# Editing a nanobody against a Bacillus DUF3846 protein

A tryptophan on a strand marks this site on the DUF3846 domain-containing protein of the Bacillus cereus group. Small hydrophobic residues surround it, and acidic loops lie nearby. All structures and changes in binding described here were computed, not measured.

Target sequence: MVLMSDTINVLHLEVEKEFIEKEVAKTDLHTLVGGDLKANNLTDTIVLWSNLNAAVLDLRPNVALVSQGNIYEYVRGNIFFTSVDEESGAAKSISEEEIEWILSKYKMTLNVNDTIAKTLVLN

Starting nanobody: QVQLQESGGGLVQAGGSLRLSCAASGSTSSIIRMDWDRQAPGKQRELVATIRPSGRTDYADSVKGRFTISRDNAKNTVYLQMNSLKPEDTAVYYCNAKAYYGGVAANDYWGQGTQVTVSS

Numbering runs sequentially along each chain rather than following an antibody scheme. All edits were made in the binder.

## S30N, I31V and A106N

In CDR1, S30 grazed target A39 and N41, while the backbone of I31 hydrogen-bonded to N41. In CDR3, A106 brushed target S88 and G89. With these edits, the complex was predicted to form far less readily. No reliable pose emerged to explain why.

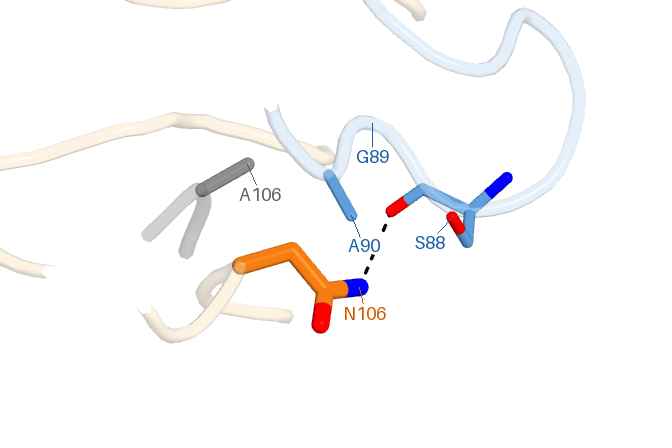
A106N beside target S88, G89 and A90, with the old side chain gray, the new one orange and the target blue. Each close-up shows one of several predicted models, with close polar atoms joined by dashes; the text counts only contacts that most of the models share.

## G102F and G103Y

These CDR3 glycines lay by target L37, with G102 making a backbone hydrogen bond to it. The change greatly hurt predicted binding and left the pose uncertain. The loop may have lacked room for two rings.

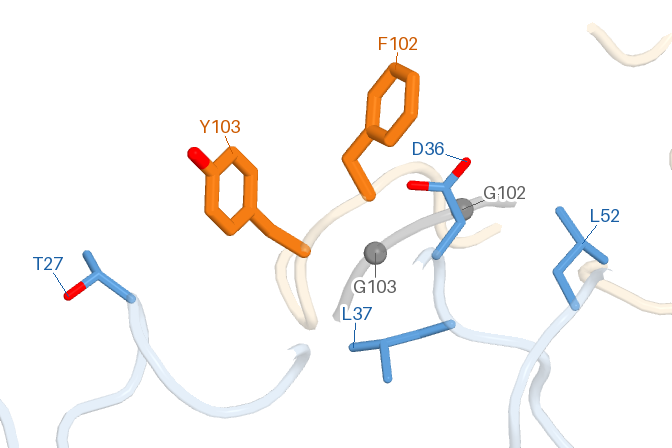
G102F and G103Y with target T27, D36, L37 and L52.

## S54L and V104A

S54 in CDR2 hydrogen-bonded to target D44, and V104 in CDR3 rested against target L29, W49 and A91. This candidate was expected to bind far more loosely than the starting design. No dependable pose was found, although removing a hydroxyl and shrinking a hydrophobic contact could both have been costly.

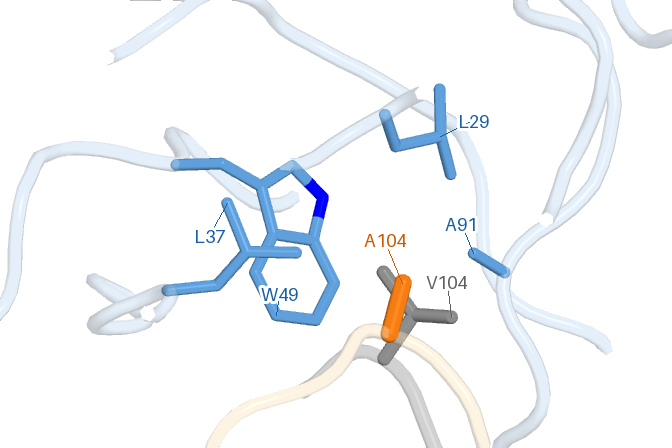
V104A with target L29, L37, W49 and A91.

## I32V and G103S

I32 in CDR1 lightly touched target N41 and G89, while G103 skimmed target L37 and W49. With both edits, the complex was predicted to form more readily, making this the best design so far. V32 grazed target N41 and V84, and S103 kept glycine's light contacts, so the interface offered no clear explanation.

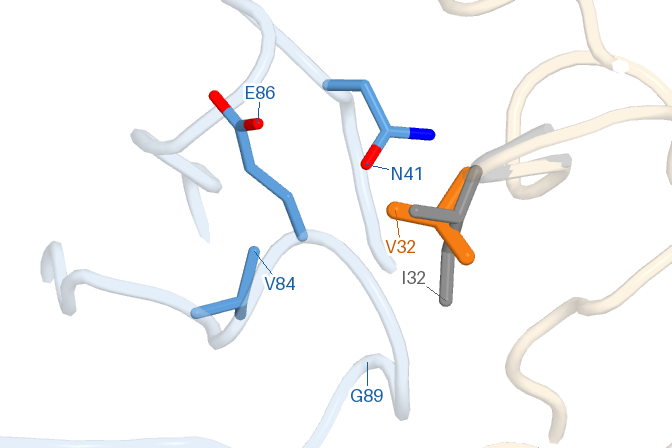
I32V with target N41, V84, E86 and G89.

## T28I, Y100F and A105D

In CDR3, Y100 lay against target A39, W49 and G89, hydrogen-bonding to the G89 backbone. Neither T28 in CDR1 nor A105 in CDR3 had a steady contact. The change helped predicted binding, and all three edits were carried forward.

F100 gave up the hydrogen bond but packed against target A39, V47, W49 and V84, a greasy patch plausibly suited to a ring without a hydroxyl. D105 formed a salt bridge with target K26 and a hydrogen bond to the target's A91 backbone. I28 made no lasting contact. The edits' separate contributions remained unknown.

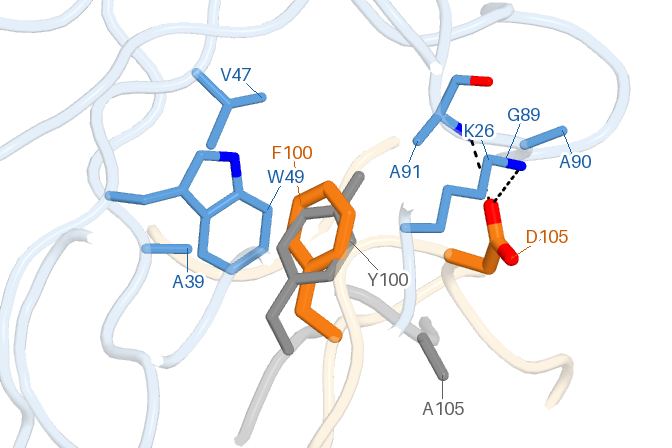
Y100F and A105D with target K26, A39, V47, W49, G89, A90 and A91.

## S54A and A106V

S54 bonded to target D44 through both side chain and backbone, and A106 now made a backbone hydrogen bond with target G89. Modelled binding was far looser than for the best design so far. A54 kept only its backbone bond, while V106 touched G89 without bonding to it. Either loss could have mattered.

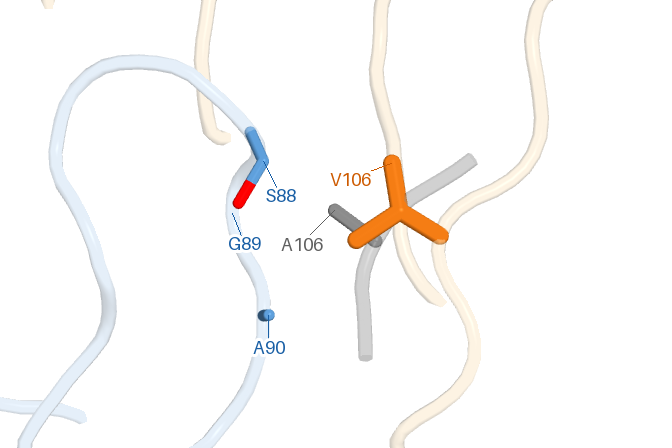
A106V with target S88, G89 and A90.

## S30N, R33N and F100L

In CDR1, S30 brushed target N41, while R33 paired with target E87 and bonded to the E86 backbone. F100 covered the hydrophobic patch. The edited complex was predicted to form far less readily. N30 only grazed the target, N33 lost both polar links, and L100 packed on target W49 alone. Lost charge pairing and reduced coverage were likely causes.

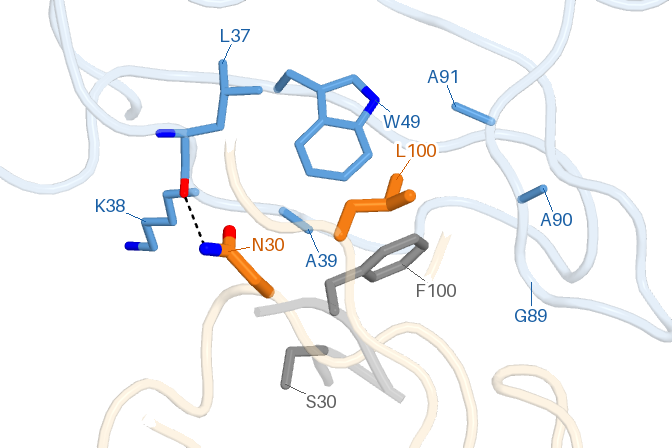
F100L and S30N with target L37, K38, A39, W49, G89, A90 and A91.

## R56Q, F100W and V104A

R56 in CDR2 formed salt bridges with target D44 and E86, while F100 and V104 shared target W49. The change hurt predicted binding. W100 kept the ring's contacts and added a hydrogen bond to the target's G89 backbone. However, Q56 lost the salt bridges and A104 lost target L29, F80 and A91, which perhaps outweighed that addition.

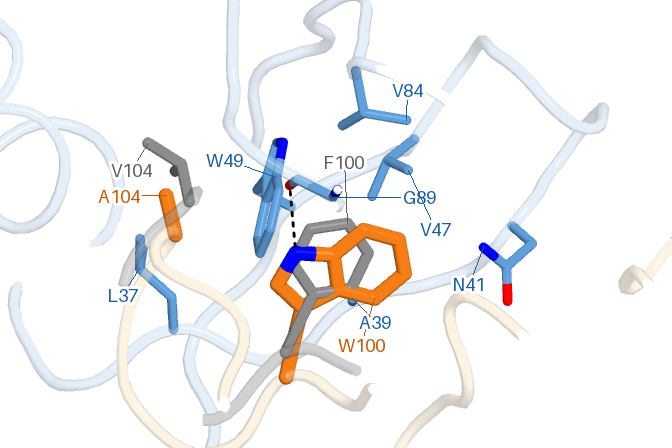
F100W and V104A with target L37, A39, N41, V47, W49, V84 and G89.

## I31V, P53D and D105E

I31 bonded to target N41, P53 in CDR2 rested on target N41 and D44, and D105 linked target K26 and A91. This candidate was expected to bind far more loosely. V31 kept its bond, and E105 kept the salt bridge but lost the A91 bond. D53 no longer packed on D44, possibly because the like charges repelled.

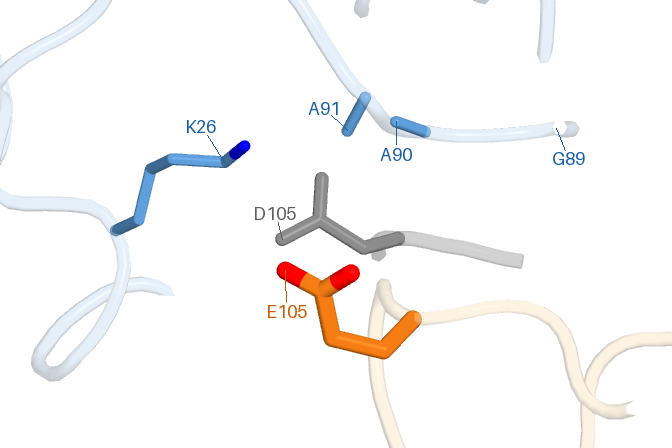
D105E with target K26, G89, A90 and A91.

## S29W, S54Y and F100I

S29 in CDR1 grazed target N41, S54 held target D44, and F100 spanned the hydrophobic patch. With these edits, the complex was predicted to form far less readily. W29 reached target K38 and L52, and Y54 gained contacts along target N41 to T43 but lost the side-chain bond to D44. I100 lost target V47 and V84. The added contacts apparently could not compensate.

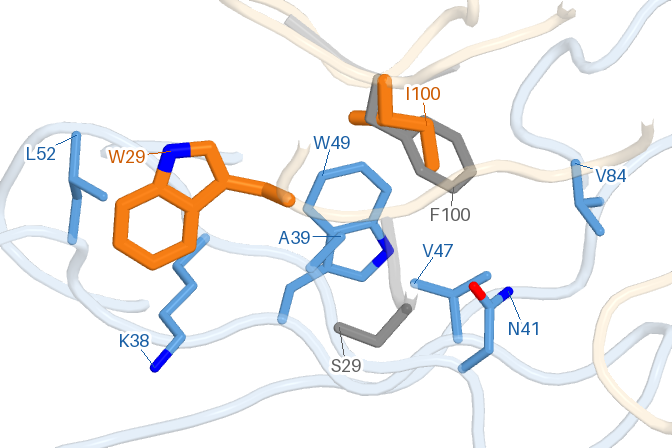
F100I and S29W with target K38, A39, N41, V47, W49, L52 and V84.

## V32L and R56K

V32 packed against target V84, and R56 paired with target D44 and E86. The change was about neutral for predicted binding and was not kept. L32 preserved its contact, whereas K56 lost both salt bridges, suggesting that they were not essential.

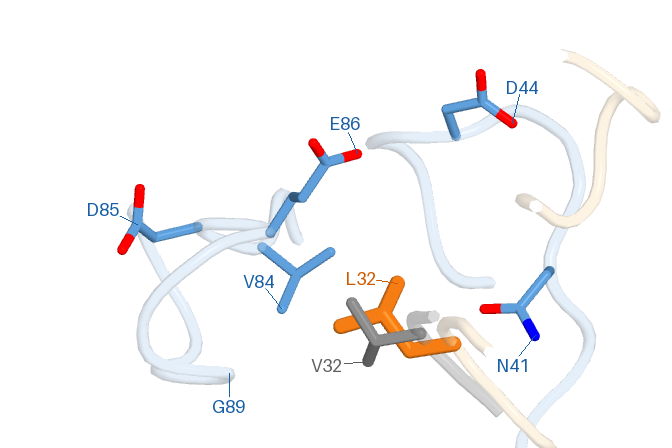
V32L with target N41, D44, V84, D85, E86 and G89.

## S29F and P53G

S29 lay at the edge of target N41, while P53 sat against target N41 and D44. Modelled binding was far looser than for the best design so far. F29 found no steady partner, and G53 made only glancing contact. Losing proline's ring may have cost both packing and loop rigidity.

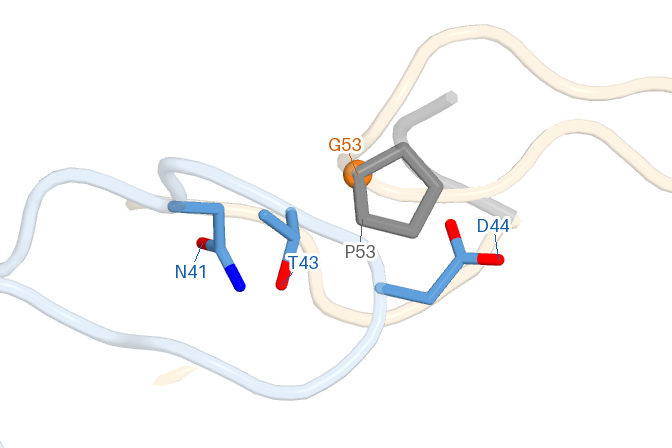
P53G with target N41, T43 and D44.

## R52F and Y101R

R52 in CDR2 packed on target D44 and formed salt bridges with target E86 and E87. Y101 in CDR3 had no steady contact by this stage. The edited complex was predicted to form more readily, and this became the best design so far.

F52 lay against target D44 and E86, while R101 made no lasting contact. The ring may have packed well without the cost of stripping water from an arginine. Alternatively, R101 may have helped through distant attraction to the acidic target.

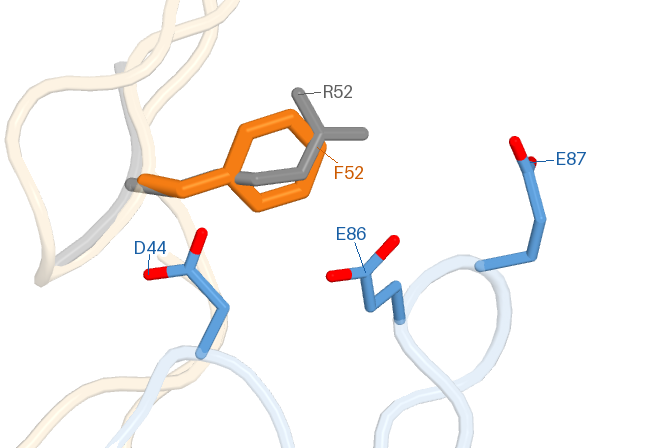
R52F with target D44, E86 and E87.

## I31D and P53D

Both original residues met target N41, and P53 also touched target D44. The change greatly hurt predicted binding. No reliable pose emerged, but adding two carboxylates near an acidic loop plausibly caused repulsion.

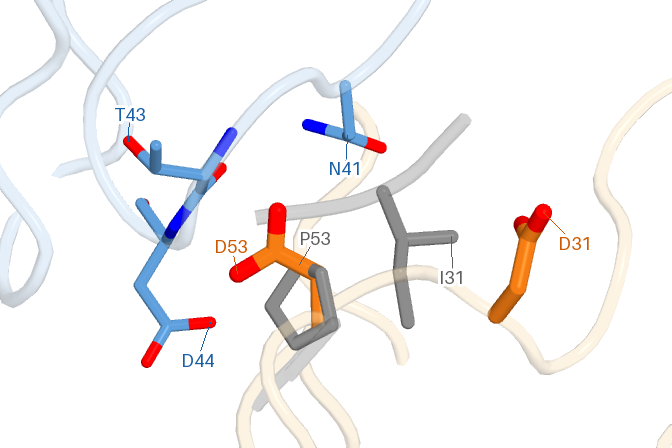
P53D and I31D laid onto the earlier design's pose, with target N41, T43 and D44.

## S29L and P53A

S29 now brushed target A39, and P53 still packed on target N41 and D44. This candidate was expected to bind far more loosely. L29 reached target L52, while A53 traded its D44 packing for a backbone hydrogen bond. Binder S30 and V32 also lost packing, hinting that CDR1 had shifted.

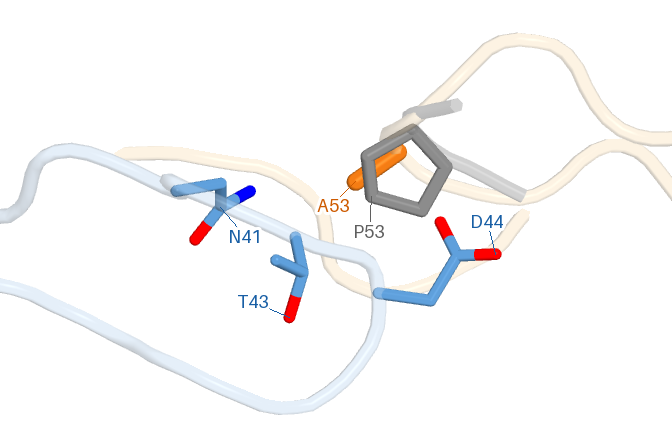
P53A with target N41, T43 and D44.

## S29G and R33T

S29 grazed target A39, while R33 engaged target E87 and the E86 backbone. With these edits, the complex was predicted to form far less readily. G29 had no steady contact, and T33 only brushed E86. Like asparagine earlier, threonine probably lacked the necessary reach and charge.

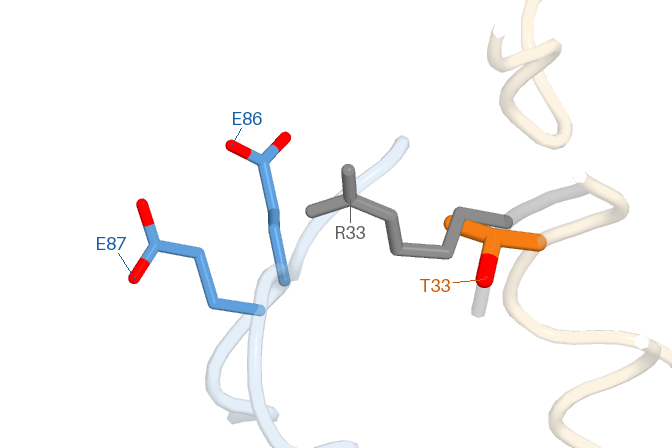
R33T with target E86 and E87.

## I31T and S103R

I31 made its backbone bond to target N41, and S103 skimmed target W49. The change greatly hurt predicted binding. T31 kept the bond and R103 only grazed target L37 and W49, but binder R33, P53 and V104 each lost a contact. The cause was unclear, though bulk at position 103 may have disturbed the fit.

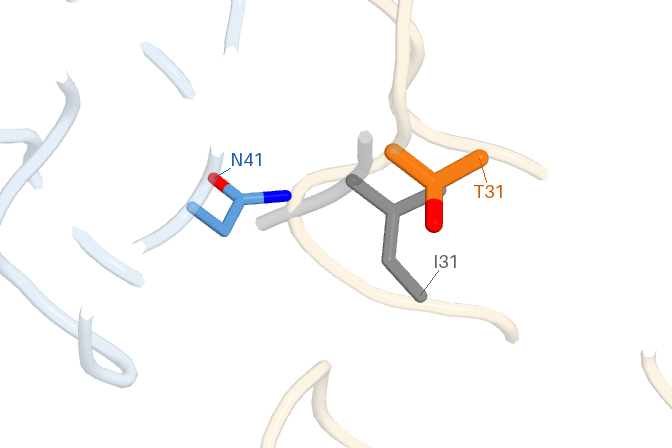
I31T with target N41.

## What this target wants from a binder

The best design overall carried T28I, I32V, R52F, Y100F, Y101R, G103S and A105D. It was predicted to bind far better than the start, with a confidently modelled interface.

Final sequence: QVQLQESGGGLVQAGGSLRLSCAASGSISSIVRMDWDRQAPGKQRELVATIFPSGRTDYADSVKGRFTISRDNAKNTVYLQMNSLKPEDTAVYYCNAKAFRGSVDANDYWGQGTQVTVSS

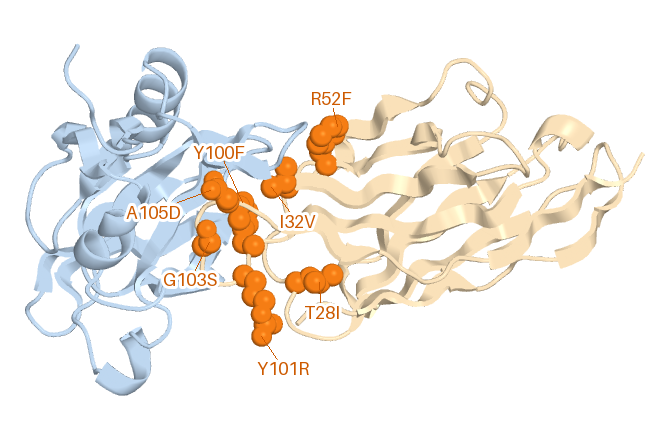
The final complex, with the target pale blue, the binder pale orange and side chains that differ from the start as orange spheres.

The predictions favor hydrophobic cover around target W49, supplied by phenylalanine at binder position 100 and valine at 104. Beside these, binder D105 pairs with target K26, and a small A106 bonds to the target's G89 backbone. At the acidic loops, they favor binder R33 for target E87, P53 and the S54 hydroxyl for target D44, and room for a ring at 52. Binder I31 holds target N41 through its backbone.

They argue against acids near target D44, smaller side chains at binder positions 100 and 104, and bulk at 102 and 103. Every candidate had several edits, so these preferences are inferences from combinations.